Engineer: The target is a CopC domain-containing protein from Sphingomonas, possibly just one domain of it: MRRLILSSAAAMLIAAPAFAHPDLVSSTPAADATVAPTNRVEITFSDKLTAQSVGATLEMVDMPGMRMAAPMKMKAATSVSTDGMTLIATTSKPLPKGTYKLTYHVASADTHGVDGDLAFTVQ

The starting binder is a nanobody: QVQLVESGGGLVQAEGSLRLSCLVSGDEDLTGIAGWYRQAPGKQREFVARIGRSGRINYADSVRGRFTISKDNSKKTLYLQMGSLQPEDTAVYYCRLVADFSYWGQGTQVTVSS

Here is the predicted structure of the unmutated complex.
């Protein structure tokens, strides 16, 4: 009798992703992107987030034409989208020109928290 | 004060390998976002590989499976192991660190001949 079923079993193995924690799927601005001034940073994850267990710190880490004495912490409000999949950081005004680092902590109901970061440039 | 110095570039034949190193000197370490970028003649600088603070690694699609990024925190050195090199990989390679500030190295030339 034939052994063709072996191929089908191998294909199903690739459909078992890690469910242990939310993974970054995409962001706006994209990591390492240069974008026009924006007041909003969004990170979409592979799993629903627990709104009470999320946080983000947004810092300017380079200012064109100026030496910074310390990173500048930007005042940003954090929230989770209505579908639970996106961490949102917003500022009251568009971010000035510079390089930014967003450091975040997120968790889902079924997992431990996950820390991450991303950087982007506004010009 | 803080400097990033790349080394390990050079001329290599297609299908060859090189290992780039980036030494961080001064008051920073490699716990921030560390990565490699490259700029070919007449093109914009492009992302190659990155290790985030959490240890998450990302590669550009063009190098996935051929390049390996790694770091040694005790030596304050970021590495890029480049295998199966092609002429299209010819570029100046820069290391970058985003920690309290954003830092760039001076670049090291990699030339892949056919």
């Amino acid at each position: 009798m034939r052994r063709l079923i072996l191929s089908s079993a191998a294909a199903m193995l690739i459909a078992a992703p890690a469910f242990a924690h939310p993974d970054l799927v995409s962001s706006t601005p994209a990591a390492d992107a240069t974008v026009a001034p924006t007041n909003r940073v969004e990170i979409t994850f592979s799993d629903k987030l627990t709104a009470q267990s999320v946080g983000a710190t947004l810092e300017m880490v380079d200012m064109p034409g100026m030496r910074m004495a310390a990173p500048m912490k930007m005042k940003a409000a954090t929230s989770v989208s209505t579908d639970g999949m996106t961490l949102i950081a917003t500022t009251s005004k568009p971010l000035p020109k510079g390089t930014y680092k967003l450091t975040y902590h997120v968790a889902s109901a079924d997992t431990h928290g996950v820390d991450g970061d991303l950087a982007f440039t506004v010009q | 004060q803080v400097q990033l110095v790349e080394s390990g570039g050079g001329l290599v034949q297609a299908e060859g390998s090189l290992r780039l190193s980036c030494l961080v000197s001064g008051d920073e370490d490699l716990t921030g976002i560390a990565g490699w970028y490259r700029q070919a003649p007449g093109k914009q600088r492009e992302f190659v590989a990155r290790i985030g603070r959490s240890g998450r690694i990302n590669y550009a699609d063009s190098v996935r499976g051929r390049f390996t990024i790694s770091k040694d925190n005790s030596k304050k050195t970021l590495y890029l192991q480049m295998g199966s090199l092609q002429p299209e990989d010819t570029a100046v390679y820069y290391c970058r660190l985003v920690a309290d500030f954003s830092y760039w190295g001076q670049g090291t030339q990699v030339t892949v001949s056919s």

Where does it sit?

Analyst: The site spans target strand residues V61, D62, T99, K101 and D115 to A119, with loop residues L24, A31, D32 and M68 to P71. Both chains are numbered sequentially, with no antibody scheme. All the structures and outcomes here are computed predictions, and none has been checked by experiment.

Engineer: What does the swap I33V do in the binder's CDR1?

Analyst: It is predicted to weaken binding. I33 rests against target K101, D117 and L118. Valine is a carbon shorter and may fill that space less well, but this design cannot be placed reliably, so its contacts are unknown. The parent sequence, meaning the best design so far, stays as it is.

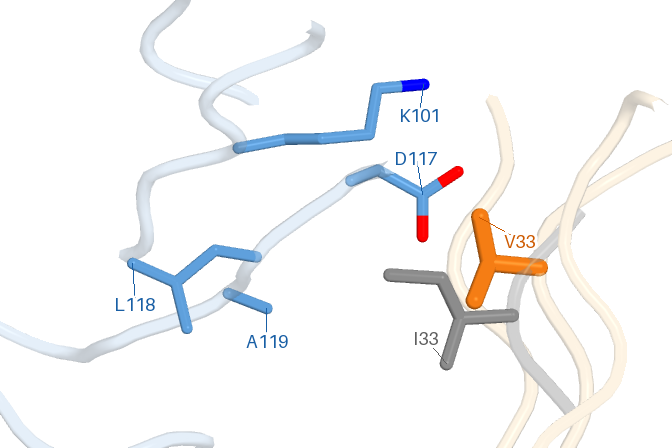
Binder swap I33V, with the old side chain in gray, the new one in orange, and target K101, D117, L118 and A119 in blue. Dashes in these pictures mark polar contacts in a single prediction; the text goes by what most predictions agree on, which may be fewer bonds.

Engineer: And R53S, in CDR2?

Analyst: That design is predicted to bind far better, and it becomes the parent sequence. R53 forms a salt bridge with target D117, but also holds its positive charge near target K101. Serine keeps the backbone hydrogen bond to D117 and replaces the salt bridge with another hydrogen bond. The likely gain is relief from repulsion while D117 stays engaged.

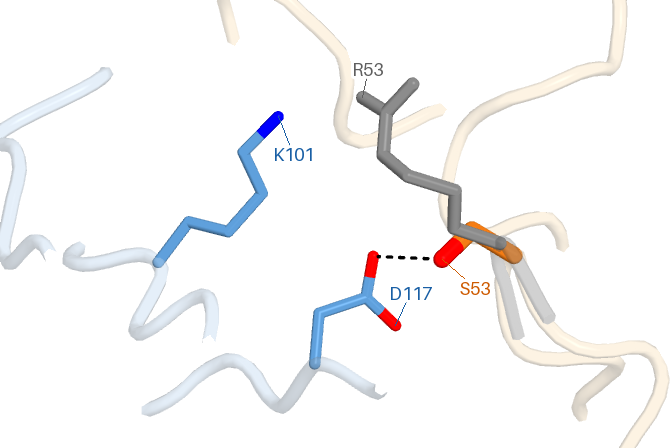
Binder swap R53S beside target K101 and D117.

Engineer: How about S102L, in CDR3?

Analyst: It is predicted to be beneficial, and it carries forward. Both residues make a backbone-to-backbone hydrogen bond with target V61. Leucine also lies against target D62 and T99, so its larger, nonpolar side chain probably buries more surface beside that bond.

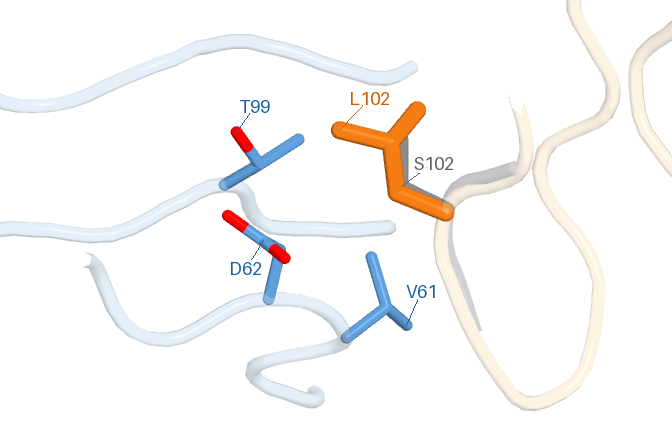
Binder swap S102L with target V61, D62 and T99.

Engineer: What happens with G32S, in CDR1?

Analyst: The swap is predicted to be neutral and is not kept. Glycine has no stable contact with the target, whereas serine hydrogen-bonds to target K101. Such a bond may do little more than replace bonds to water.

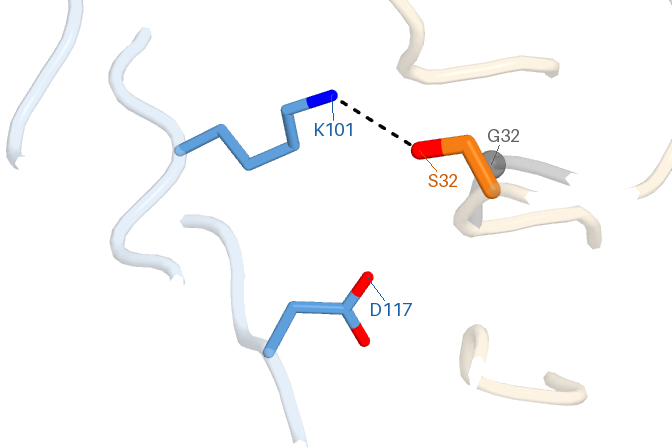
Binder swap G32S near target K101 and D117.

Engineer: And F101W, in the binder's CDR3?

Analyst: Predicted binding is much weaker, so phenylalanine stays. Either ring lies along the target loop from M68 to P71. Nearby, binder L102 gains contact with target V61, while binder D100 loses contact with target P71. The bulkier ring may shift CDR3, though these small changes hardly explain so large a loss.

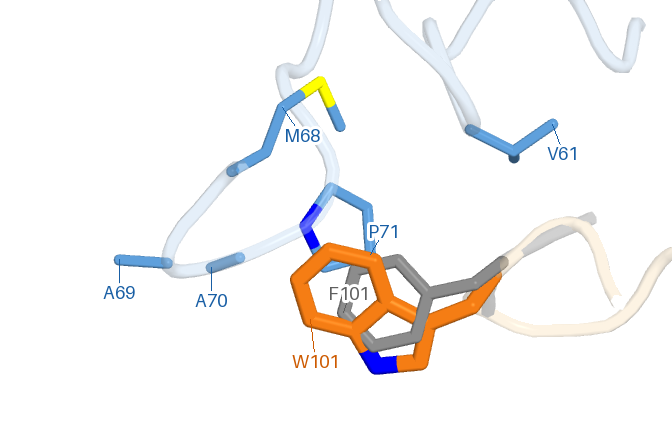
Binder swap F101W with target V61 and the M68 to P71 loop.

Engineer: What about D100H, next door?

Analyst: This design is predicted to bind about as well as the parent sequence, which keeps D100. Aspartate and histidine both touch target P71, suggesting that this contact does not need a negative charge.

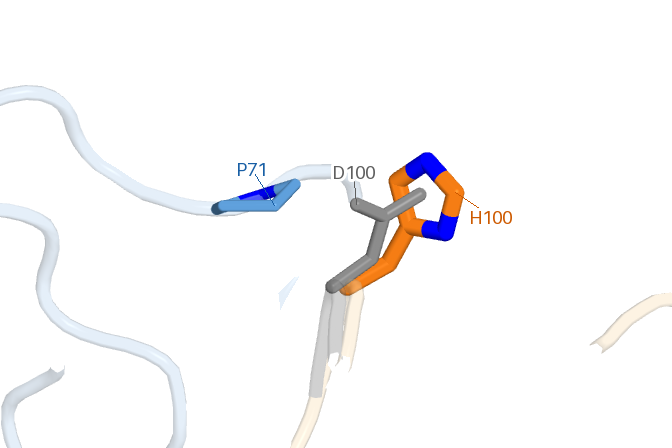
Binder swap D100H beside target P71.

Engineer: What if I33L in CDR1 comes together with R50G in CDR2?

Analyst: The pair is predicted to be deleterious, and neither swap is kept. Leucine retains the contacts of I33 and adds target A119. Glycine gives up the salt bridge and packing that R50 makes with target D32, and the hydrogen bond from binder framework residue Y37 moves to that aspartate's backbone. Losing the charge pair is a plausible cause, but this design cannot separate the two swaps.

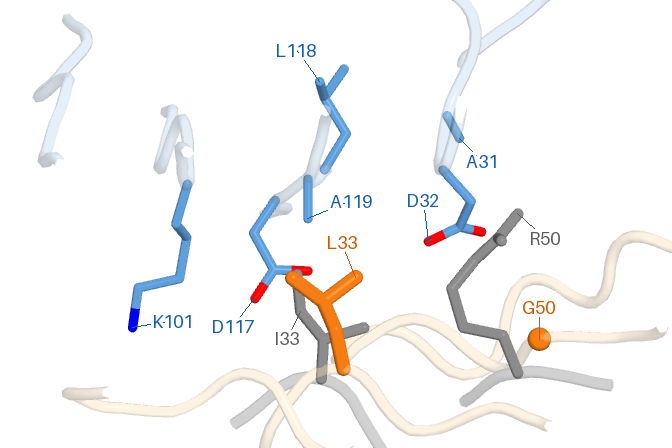
Binder swaps I33L and R50G with target A31, D32, K101 and D117 to A119.

Engineer: How does R50M fare by itself?

Analyst: It is predicted to bind far worse. Methionine is long and flexible like arginine, but it is uncharged and only grazes target D32. Length apparently cannot stand in for the salt bridge, and R50 stays.

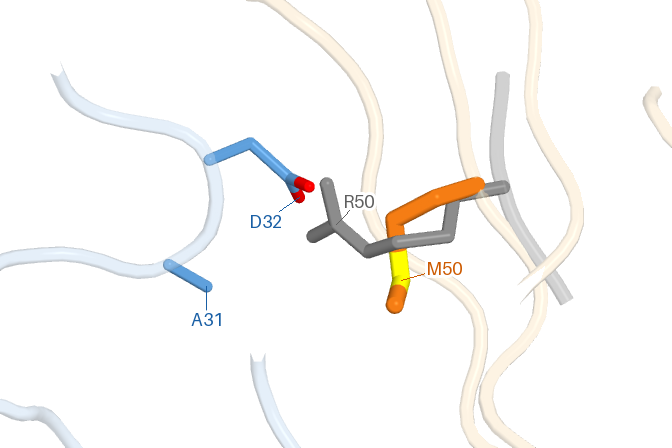
Binder swap R50M near target A31 and D32.

Engineer: What does L102F do in CDR3?

Analyst: It is predicted to weaken binding sharply, so leucine remains. L102 fits against target D62 and T99 while its backbone pairs with target V61. A rigid aromatic ring may not fit there, but that is a guess, since the design has no dependable modelled placement.

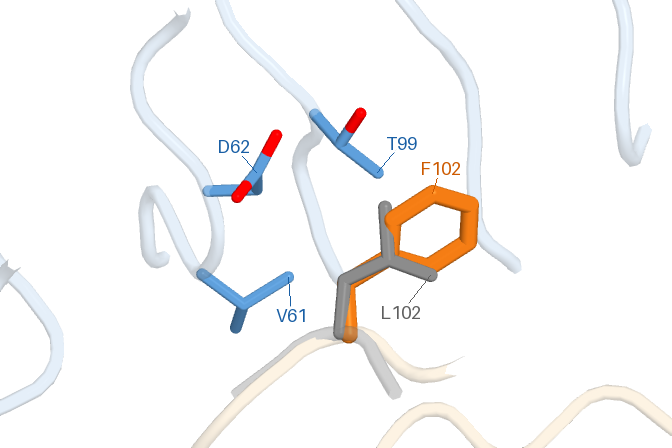
Binder swap L102F with target V61, D62 and T99.

Engineer: And R50V, in CDR2?

Analyst: A large loss of binding is predicted, and the swap is dropped. Short, branched valine makes only glancing contact with target D32. It probably leaves that carboxylate less well compensated than arginine's salt bridge does.

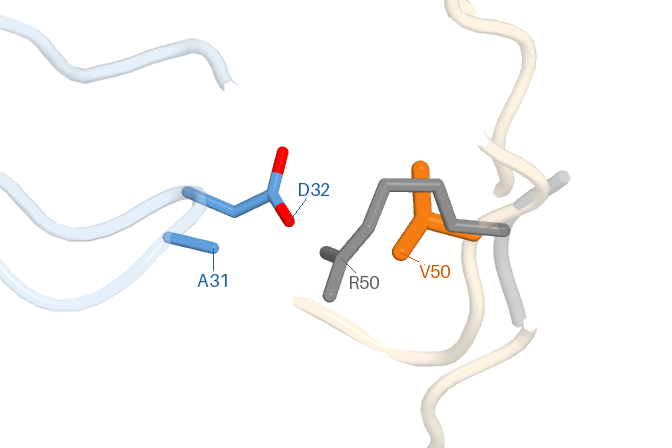
Binder swap R50V near target A31 and D32.

Engineer: What about R96T, at the base of CDR3?

Analyst: That is predicted to be strongly deleterious, so the parent sequence holds. Like binder R50, R96 forms a salt bridge with target D32, while threonine makes no lasting target contact. This suggests that one arginine does not make the other redundant.

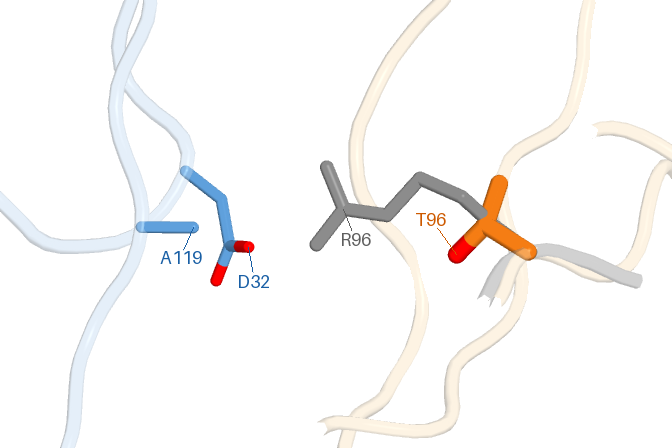
Binder swap R96T with target D32 and A119.

Engineer: How does I33V behave now that the parent sequence carries R53S and S102L?

Analyst: Here it is predicted to bind much worse, and isoleucine stays. Valine still touches target D117 but loses target K101 and L118. Isoleucine's extra carbon seems to supply the reach needed to span these strand residues.

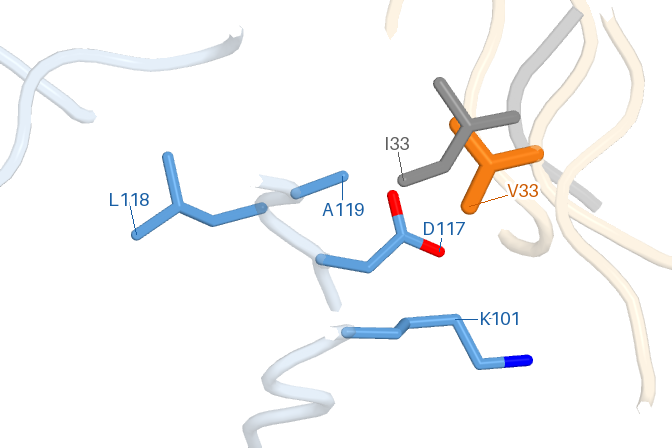
Binder swap I33V with target K101, D117, L118 and A119.

Engineer: And V98E, in CDR3?

Analyst: The swap is predicted to weaken binding greatly and is set aside. V98 nestles against target K101 and A119. Glutamate might look like a partner for the lysine, but burying a charge where a small nonpolar group fits can be costly. That remains an inference, because this design's position on the target is uncertain.

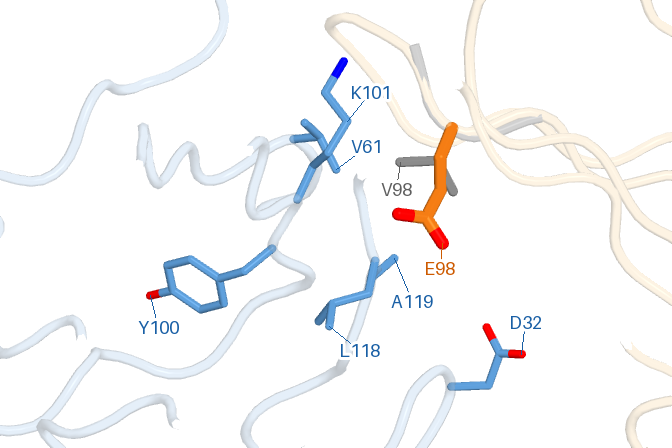
Binder swap V98E, laid onto the parent sequence's pose, with target D32, V61, Y100, K101, L118 and A119.

Engineer: What does R96Y do?

Analyst: This design is predicted to bind far worse, so R96 is retained. Tyrosine reaches target D32, but offers a hydrogen bond in place of the salt bridge. Taken with threonine, it suggests that the position needs positive charge as well as reach.

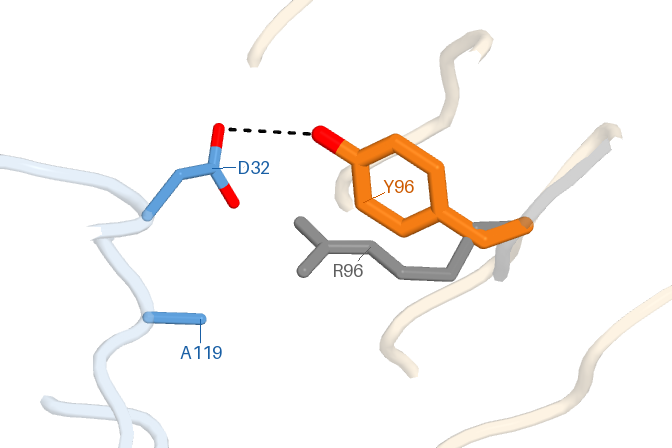
Binder swap R96Y with target D32 and A119.

Engineer: What about G32S and D100R together?

Analyst: The pair is predicted to strengthen binding, and both swaps enter the parent sequence. Binder S32 adds the hydrogen bond to target K101 that glycine lacks, and R100 touches target P71 as aspartate does. G32S alone is predicted to be neutral, so the gain points to arginine or to the combination, but no design has D100R alone. The unchanged P71 contact does not explain it.

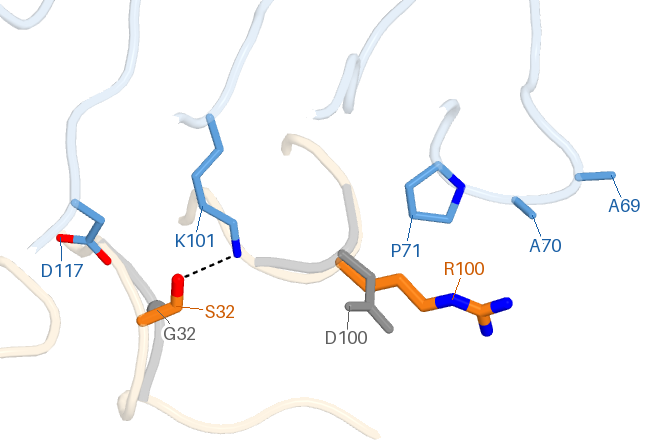
Binder swaps G32S and D100R with target A69, A70, P71, K101 and D117.

Engineer: How does L102A compare with that?

Analyst: It is predicted to be deleterious, and leucine stays. Alanine preserves the backbone bond to target V61 and the contact with target T99, but no longer reaches target D62. Elsewhere, binder F47 comes against target D32 and binder R96 loses its salt bridge to it. Either the reduced packing or that rearrangement could account for the drop.

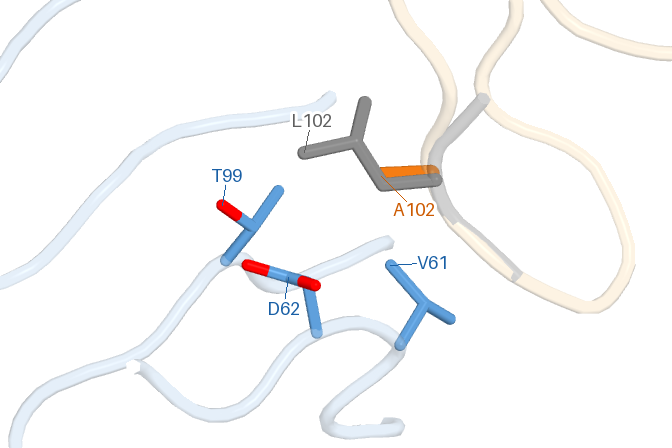
Binder swap L102A with target V61, D62 and T99.

Engineer: And R100K, in CDR3?

Analyst: Predicted binding is essentially unchanged, so the parent sequence keeps arginine. Lysine preserves both the positive charge and the contact with target P71, which suggests that arginine's particular shape is not required.

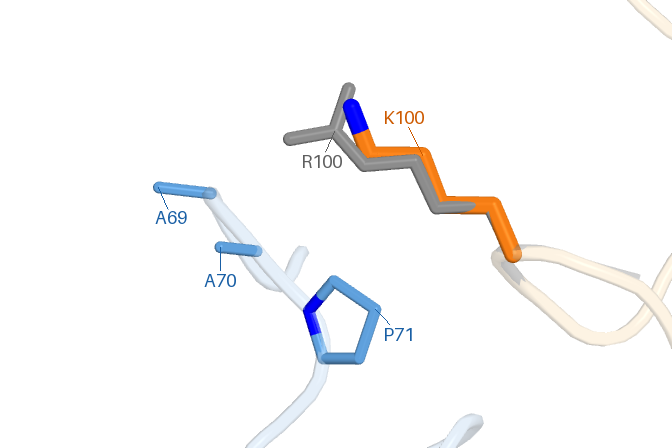
Binder swap R100K beside target A69, A70 and P71.

Engineer: What happens with R50F, in CDR2?

Analyst: It is predicted to be highly deleterious and is not adopted. Phenylalanine lies against target A31 and D32, but cannot form arginine's salt bridge. As with methionine and valine, nonpolar contact appears to be a poor substitute for charge.

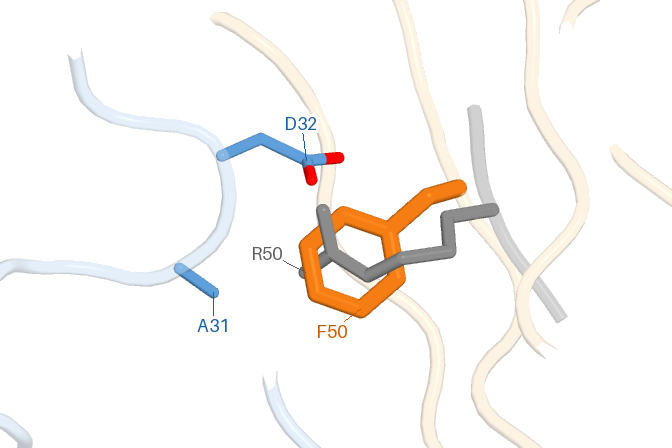
Binder swap R50F near target A31 and D32.

Engineer: Which design is best overall?

Analyst: The one carrying G32S, R53S, D100R and S102L. It is predicted to bind far better than the starting nanobody, and its interface is modelled with confidence. Its sequence is: QVQLVESGGGLVQAEGSLRLSCLVSGDEDLTSIAGWYRQAPGKQREFVARIGSSGRINYADSVRGRFTISKDNSKKTLYLQMGSLQPEDTAVYYCRLVARFLYWGQGTQVTVSS

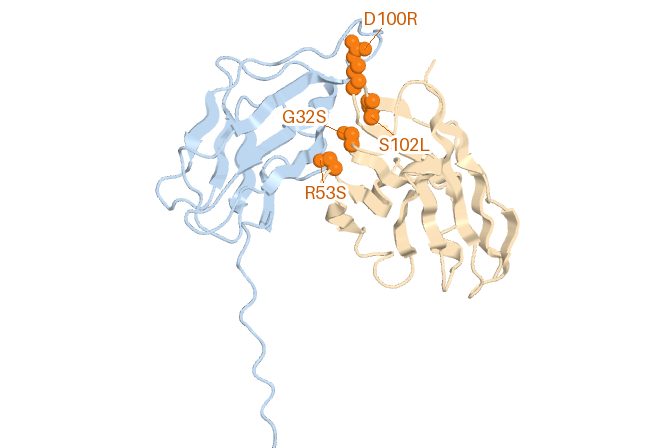
The whole final complex, with the target in pale blue, the binder in pale orange and the side chains that differ from the start as orange spheres.

Engineer: So what does this target want from a binder?

Analyst: The predictions favor arginines at binder positions 50 and 96, both paired with target D32, alongside a hydrogen bond from binder Y37. Target D117 is a different case, because target K101 lies close by. There, a small, neutral hydrogen-bonding serine at binder position 53 is preferred to arginine, even at the cost of a salt bridge.

Against the target's strands, they favor aliphatic side chains of particular sizes: binder I33, V98 and L102, with the backbone at 102 bonded to target V61. Along the target's M68 to P71 loop, they favor phenylalanine at binder position 101. Binder position 100 is more tolerant, with arginine or lysine faring best in the company of binder S32.

The binder changes they disfavor are removing either positive charge at target D32, shortening I33, putting an acid at 98, enlarging F101, and making L102 either very small or aromatic.